# Tuning a nanobody against a DUF2442 domain

The surface this nanobody covered in the models was a patchwork of strands, loops and bits of helix, with acidic side chains near aromatic and aliphatic ones. It belongs to a DUF2442 domain-containing protein from Prolixibacteraceae.

Target sequence: MDTVLSAKNRAKKRKDNSENKVEKKTIKVENARYVDGYKIEIEFNDHSFKTIDFGIFLTNRPHPQYNKYNDTELFKQFKIEDGNLVWGENWDLIFPVIQLYRGNINV

Starting nanobody: EVQLVESGGGLVQTGGSLRLSCTASGSFARLDIMGWYRQVPGTQYELVAGIFNPDYKRYEDSVKGRFTISRDNAKNTLYLQMNSLKPEDTGMYYCAGRTPSDPFRSWGQGTQVTVSS

All structures and binding outcomes here were computed, and none was measured. Numbering is sequential along each chain rather than by an antibody scheme. Each mutant was built on the best design so far, "the reference", and compared with it. Changed residues are always the nanobody's, and the partners they touch are the target's.

## 1. p.Phe52Val/p.Tyr56Arg

In CDR2, Phe52 lay against the target's Glu81, Asp82, Asn84, Trp91 and Ile94, while Tyr56 contacted Glu81 and Asp82, hydrogen-bonding to the former. Given these changes, the model expected greatly diminished binding.

The nanobody shifted. Val52 kept only Trp91, and Arg56 hydrogen-bonded to Asn84 and the Ile27 backbone instead. Removing both rings probably loosened CDR2's hold on the acidic patch.

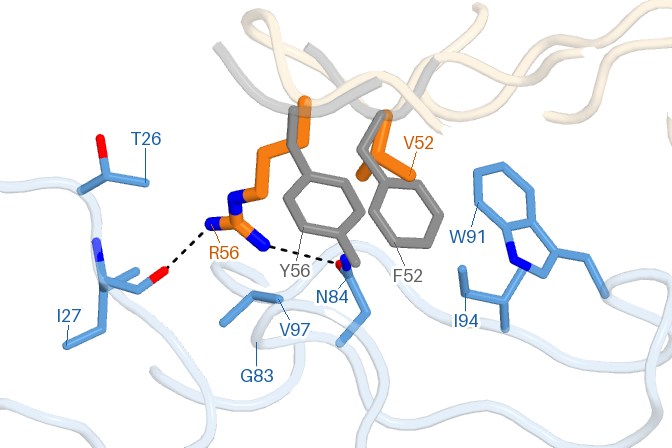
p.Phe52Val/p.Tyr56Arg near target Ile27, Asn84 and Trp91, with the old binder laid onto the new pose (old side chains gray, new orange, target blue). The close-ups each come from a single predicted structure, whose polar contacts are dashed; the text follows the consensus of the predictions, so the two can differ.

## 2. p.Asp102Tyr/p.Pro103Gly

In CDR3, Asp102 grazed the target's Pro96 and Gln99, and Pro103 rested on Phe57, Phe95 and Pro96. With this pair, predicted affinity fell sharply.

No reliable pose emerged. Glycine offers neither proline's nonpolar surface nor its stiffness, which may have mattered, though the tyrosine could also have interfered.

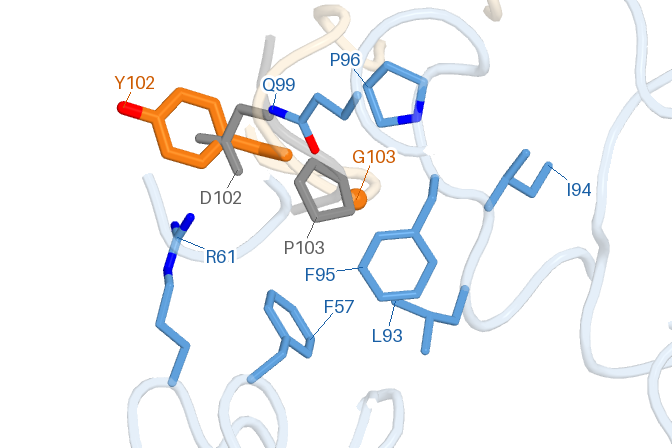
p.Asp102Tyr/p.Pro103Gly on the earlier pose, near target Phe57, Phe95 and Pro96.

## 3. p.Gly50Arg/p.Phe52Leu

Gly50 in CDR2 just brushed target Trp91, and Phe52 spanned the patch from Glu81 to Ile94. These changes severely undermined the modelled interaction.

The complex could not be placed confidently. Arginine may have crowded Trp91 while leucine covered less of the patch.

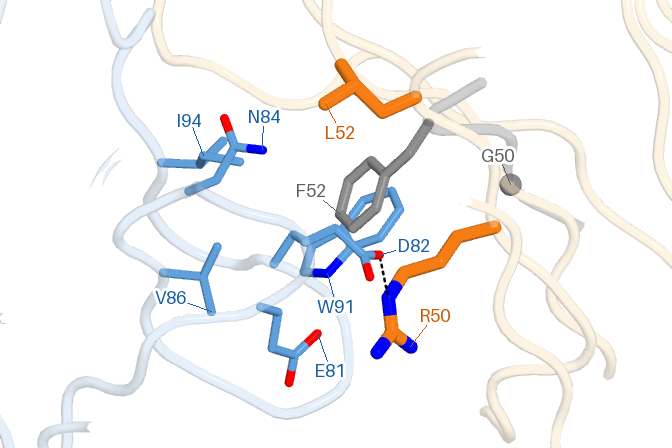
p.Gly50Arg/p.Phe52Leu near target Glu81, Trp91 and Ile94.

## 4. p.Ile33Pro/p.Tyr56Ser/p.Ser101Gly/p.Arg105Leu

Ile33 in CDR1 touched target Trp91 and Ile94, and Tyr56 hydrogen-bonded to Glu81. In CDR3, the Ser101 backbone bonded to Gln99, and Arg105 to the Trp91 backbone. This mutant was predicted to perform worse than the reference.

Pro33 kept both partners, Ser56 bonded to Asp82, and the Leu105 backbone reached Gln65. However, those three original hydrogen bonds disappeared, as did one from nanobody Asn53 to Asp82, and the losses apparently outweighed the gains.

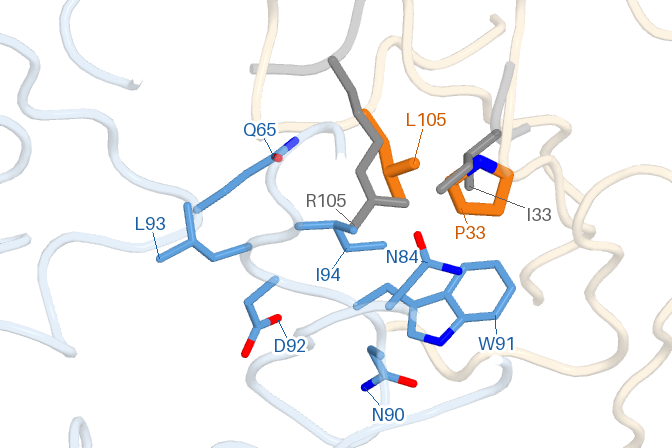
p.Ile33Pro and p.Arg105Leu near target Gln65, Trp91 and Ile94.

## 5. p.Phe52Trp/p.Asn53Asp/p.Ser101Leu/p.Asp102Ile

Phe52 covered target Trp91, Ile94 and their polar neighbours, and Asn53 hydrogen-bonded to Asp82. Ser101 bonded through its backbone to Gln99, which Asp102 only skimmed. Given all four changes, the model expected improved binding, and this mutant became the reference.

Trp52 kept phenylalanine's partners, added Val86 and hydrogen-bonded to Asp82. The other three new residues made no lasting contact, while the nanobody's Arg105 backbone gained a bond to Gln65. An indole, offering both a broad face and an NH donor, plausibly suited this half-oily, half-acidic patch, although it was never tested alone.

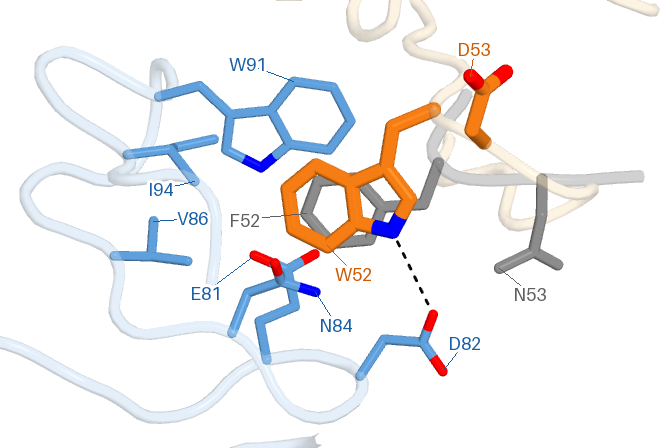
p.Phe52Trp and p.Asn53Asp near target Asp82, Val86 and Trp91.

## 6. p.Gly50His/p.Phe104Pro

Gly50 sat at the edge of target Trp91, and Phe104 in CDR3 leaned on His63. With these replaced, affinity was forecast to drop steeply.

The pose became uncertain. Histidine may not have fitted, and proline both removed an aromatic ring and constrained the loop.

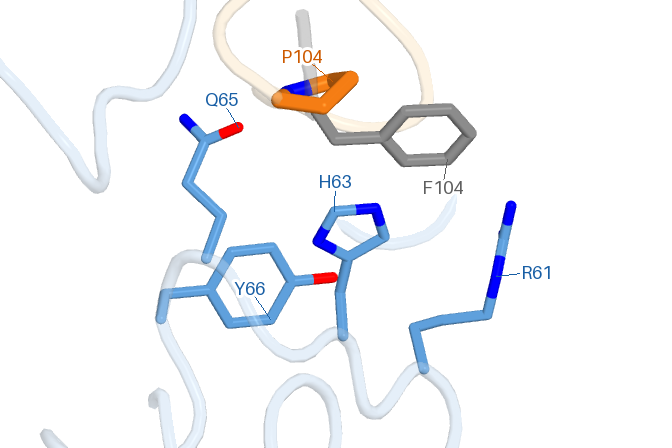
p.Phe104Pro near target His63, Gln65 and Tyr66.

## 7. p.Ile51Glu/p.Tyr56Lys/p.Pro103Met/p.Phe104His

Ile51 in CDR2 hardly touched target Trp91, and Tyr56 bonded to Glu81. Pro103 now rested on Phe57, Arg61 and Tyr66, and Phe104 on His63. The combination badly weakened the computed interaction.

No dependable complex was found. Position 51 usually faces into a nanobody's core, so a charge there may have disturbed the fold.

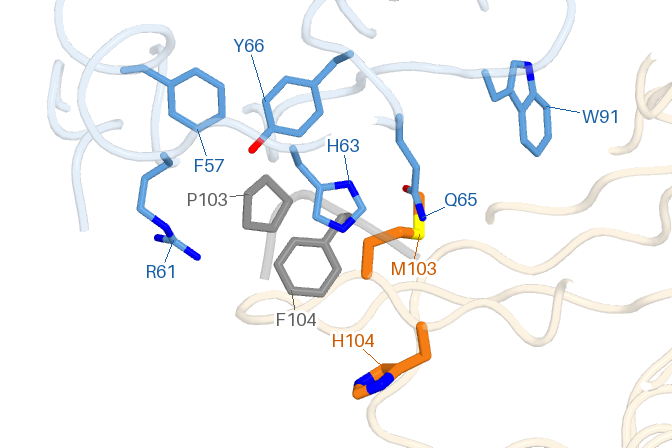
p.Pro103Met and p.Phe104His on the earlier pose, near target Phe57, His63 and Tyr66.

## 8. p.Ile33Gly/p.Ile51Tyr/p.Trp52Phe/p.Phe104Leu

Ile33 and Trp52 shared the target's Trp91 and Ile94, Ile51 grazed Trp91, and Phe104 met His63. In prediction, this mutant fell far below the reference.

Its placement was unreliable. Phenylalanine at 52 had supported a pose in the starting design, so the other changes probably contributed, perhaps by uncovering Trp91 and Ile94.

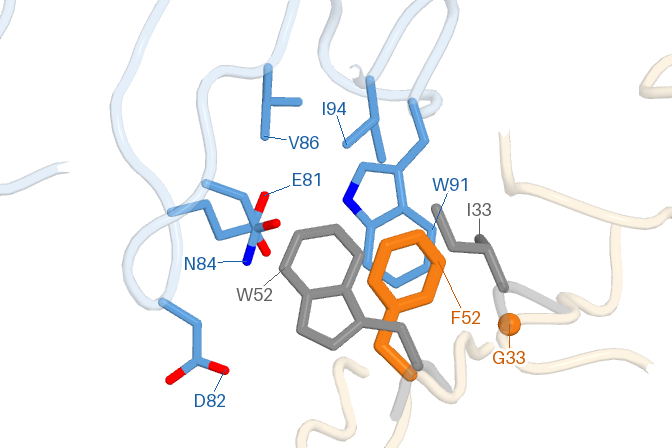
p.Ile33Gly and p.Trp52Phe on the earlier pose, near target Asp82, Trp91 and Ile94.

## 9. p.Gly50Thr/p.Ile51Val

Both original residues had only marginal contact with target Trp91. Given this pair, the model expected much poorer binding.

There was no convincing pose, and lost contacts hardly explain that. Since isoleucine to valine is mild, a lack of room at position 50 seemed the likelier cause.

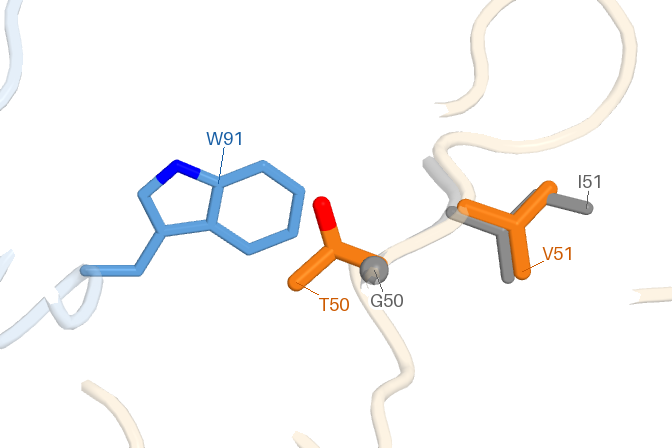
p.Gly50Thr/p.Ile51Val on the earlier pose, beside target Trp91.

## 10. p.Arg98Lys/p.Pro100Val/p.Pro103Arg/p.Phe104Tyr

In CDR3, Arg98 hydrogen-bonded to the backbone of target Ile94, and the Pro100 backbone to Gln99. Pro103 and Phe104 covered Phe57, Arg61, His63 and Tyr66. With these changes, predicted affinity plunged.

The model settled on no clear arrangement. Losing two prolines may have loosened the loop, besides putting a charge against aromatic surface.

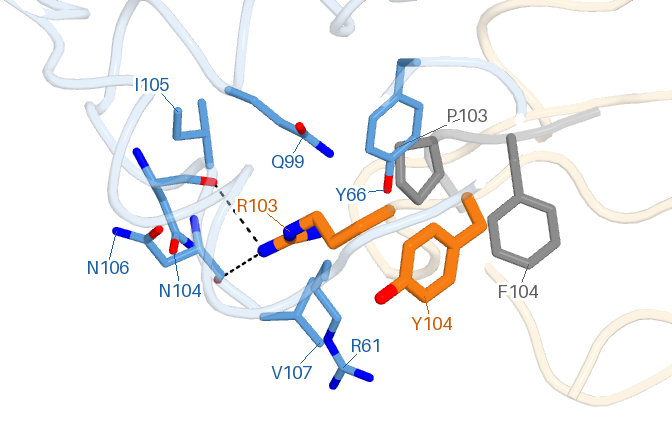
p.Pro103Arg and p.Phe104Tyr near target Arg61, Tyr66 and Gln99.

## 11. p.Met34Trp/p.Arg58Lys/p.Pro103Lys/p.Arg105Ser

Met34 in CDR1 skimmed target Trp91, and Arg58 in CDR2 formed salt bridges with Glu81 and Glu89. Pro103 touched Phe57, Arg61 and Tyr66, while Arg105 bonded to Gln65 and Trp91. The modelled interaction was heavily undermined.

No trustworthy pose remained. Lysine keeps arginine's charge but lacks its forked hydrogen-bonding group, and tryptophan at the normally buried position 34 may have strained the core.

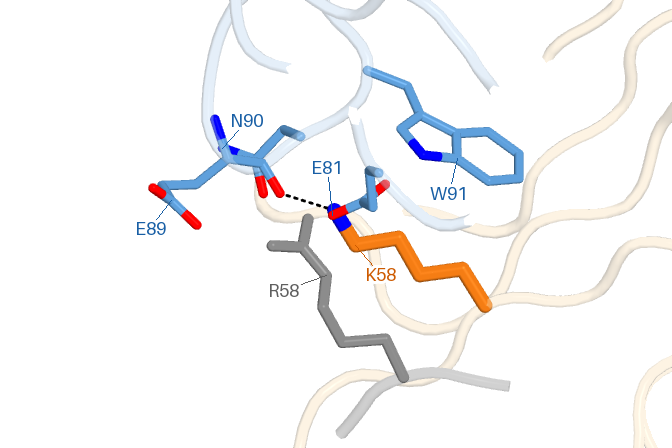
p.Arg58Lys near target Glu81, Glu89 and Trp91.

## 12. p.Gly50Tyr/p.Pro103Met

Gly50 bordered target Trp91, and Pro103 lay on Phe57, Arg61 and Tyr66. This mutant was computed to perform far worse than the reference.

The binding mode was unresolved. Methionine seems chemically reasonable for that surface, so suspicion fell more on the bulky tyrosine.

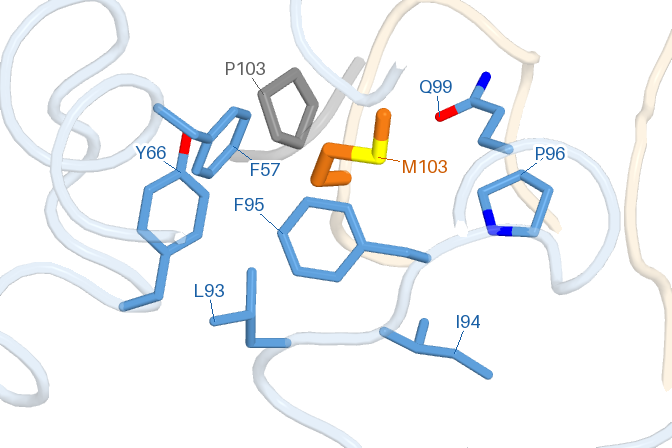
p.Pro103Met near target Phe57, Tyr66 and Phe95.

## 13. p.Ile33Leu/p.Gly50Ile/p.Tyr56Thr/p.Arg58Asn

Ile33, Arg58 and, faintly, Gly50 touched target Trp91, while Tyr56 and Arg58 both engaged Glu81. Given these changes, the model expected far weaker binding.

It offered no firm pose. Shorter, neutral residues at 56 and 58 probably served Glu81 poorly, and position 50 had again gained bulk.

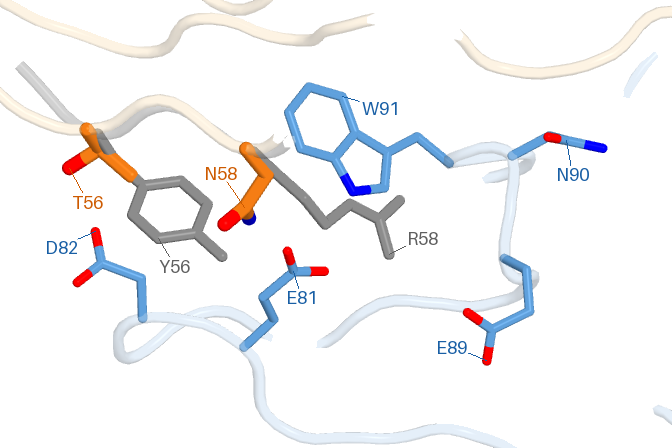
p.Tyr56Thr and p.Arg58Asn on the earlier pose, near target Glu81, Glu89 and Trp91.

## 14. p.Trp52Leu/p.Tyr56Leu/p.Arg58Ile/p.Arg105Tyr

Trp52, Tyr56 and Arg58 supplied polar bonds to the target's Asp82, Glu81 and Glu89, and Arg105 bonded to Gln65 and Trp91. With all four replaced, predicted affinity dropped a long way.

No credible complex formed. Aliphatic side chains cannot hydrogen-bond, so the target's carboxylates were presumably left without partners.

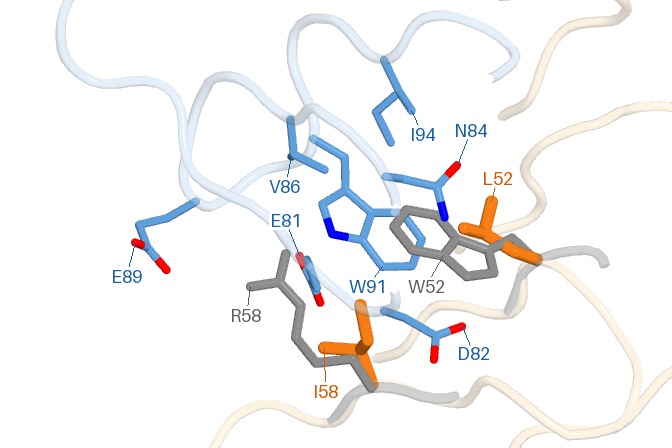
p.Trp52Leu and p.Arg58Ile on the earlier pose, near target Glu81, Asp82 and Glu89.

## 15. p.Tyr56Trp/p.Arg58Leu/p.Phe104Met/p.Arg105Leu

Tyr56 and Arg58 held target Glu81, Phe104 touched His63, and Arg105 linked Gln65 and Trp91. These changes seriously eroded the computed interaction.

The pose was doubtful. Removing two arginines facing an acid-rich target was a plausible cause, though no single change was isolated.

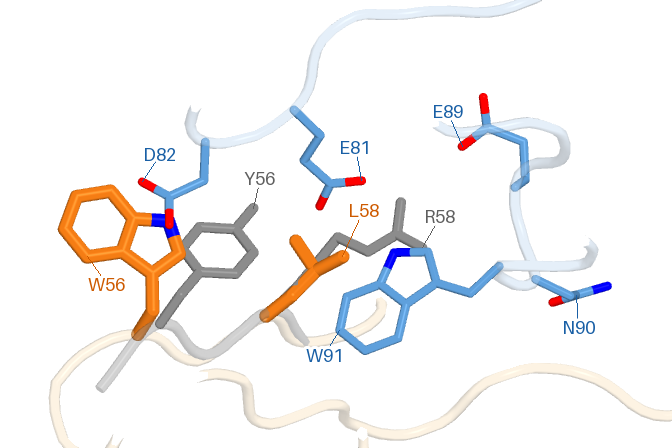
p.Tyr56Trp and p.Arg58Leu on the earlier pose, near target Glu81, Asp82 and Trp91.

## 16. p.Ile102Gln/p.Pro103Phe

Ile102 had no lasting target contact, and Pro103 rested on Phe57, Arg61 and Tyr66. This mutant was predicted to outperform the reference, and replaced it.

Gln102 also stayed clear of the target. Phe103 kept Phe57 and Tyr66, gave up Arg61, and added Phe95 and Gln99. A ring nesting among three target aromatics was the likely benefit, although glutamine may have helped by replacing an exposed greasy side chain.

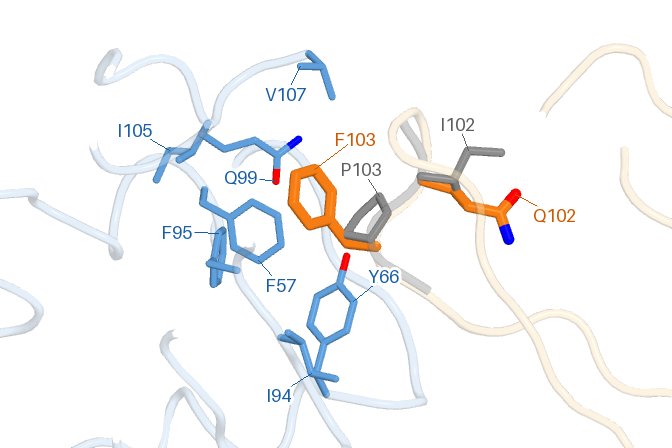
p.Ile102Gln/p.Pro103Phe near target Phe57, Tyr66, Phe95 and Gln99.

## 17. p.Gly50Asn/p.Phe104Ile

Gly50 lightly touched target Trp91, and Phe104 sat against His63. Given this pair, the model expected sharply reduced binding.

No pose was convincing. Even asparagine may have been too large at 50, or isoleucine a poor substitute for a flat ring.

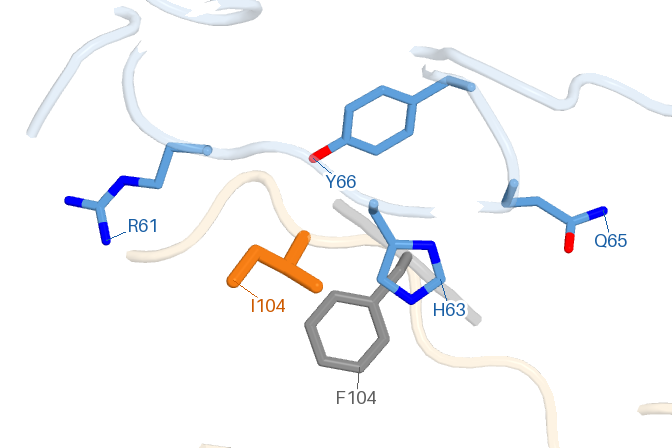
p.Phe104Ile near target His63, Gln65 and Tyr66.

## 18. p.Tyr56Phe/p.Phe103Leu/p.Phe104Trp/p.Arg105Gly

Tyr56 bonded to target Glu81, Phe103 occupied the aromatic cluster, Phe104 met His63, and Arg105 bonded to Gln65 and Trp91. With these changes, forecast affinity decreased drastically.

The nanobody could not be positioned reliably. Losing the tyrosine hydroxyl and reshaping three consecutive CDR3 residues probably weakened both loops' grip.

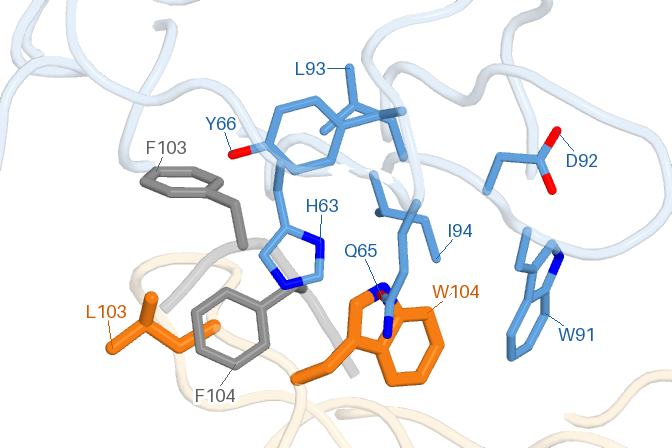
p.Phe103Leu and p.Phe104Trp on the earlier pose, near target His63, Tyr66 and Trp91.

## 19. p.Met34Ile/p.Tyr56Pro

Met34 grazed target Trp91, while Tyr56 lay against Glu81, Asp82 and Trp91 and bonded to Glu81. The pair greatly undermined the modelled interaction.

Neither new residue held a steady contact, and nanobody Trp52 lost both Glu81 and Asp82. Proline may have distorted CDR2, pulling its neighbour away too.

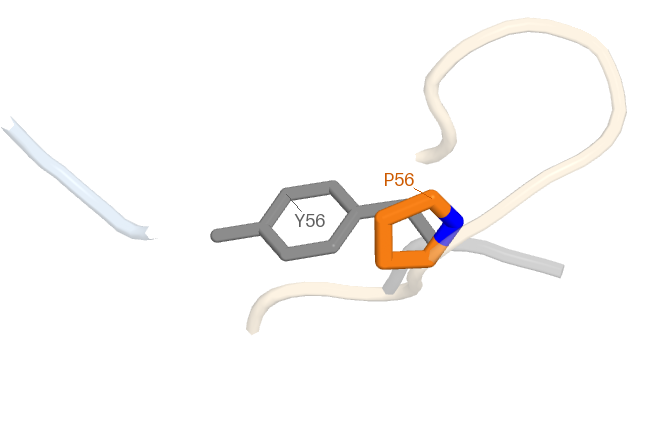
p.Tyr56Pro, with the old binder laid onto the new pose and no target residue close enough to draw.

## What this target wants from a binder

The best design was mutant 16, carrying p.Phe52Trp/p.Asn53Asp/p.Ser101Leu/p.Asp102Gln/p.Pro103Phe relative to the start. It had a confidently modelled interface and was predicted to bind far better than the original.

Final nanobody: EVQLVESGGGLVQTGGSLRLSCTASGSFARLDIMGWYRQVPGTQYELVAGIWDPDYKRYEDSVKGRFTISRDNAKNTLYLQMNSLKPEDTGMYYCAGRTPLQFFRSWGQGTQVTVSS

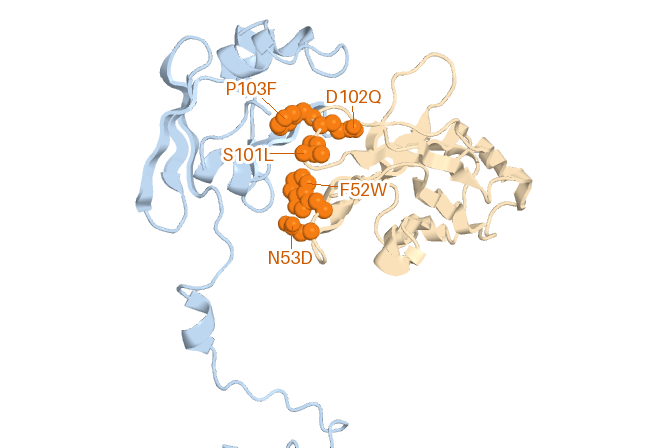
The final complex, with the target pale blue, the binder pale orange and side chains differing from the start as orange spheres.

The predictions favored surrounding target Trp91 with the nanobody's Ile33, Leu47, Trp52, Tyr56 and Arg58. In CDR2, that meant large side chains able to donate hydrogen bonds: tryptophan at 52 for target Asp82, and tyrosine at 56 and arginine at 58 for Glu81. Framework residues Tyr37, Tyr45 and Leu47, never varied, hydrogen-bonded to target Asn90.

In CDR3, they favored phenylalanine at 103 against the target's Phe57, Tyr66 and Phe95, and another at 104 against His63. Arginines at 98 and 105 bonded to the target backbone at Ile94 and Trp91. Side chains at 101 and 102 made no steady contact, and nanobody Asp53, close to the like-charged target Asp82, may have been merely tolerated.

The predictions disfavored adding a side chain at 50, replacing Phe104, or stripping CDR2 of its rings and positive charge. Every mutant carried several changes, so those warnings rest on recurring patterns rather than isolated tests.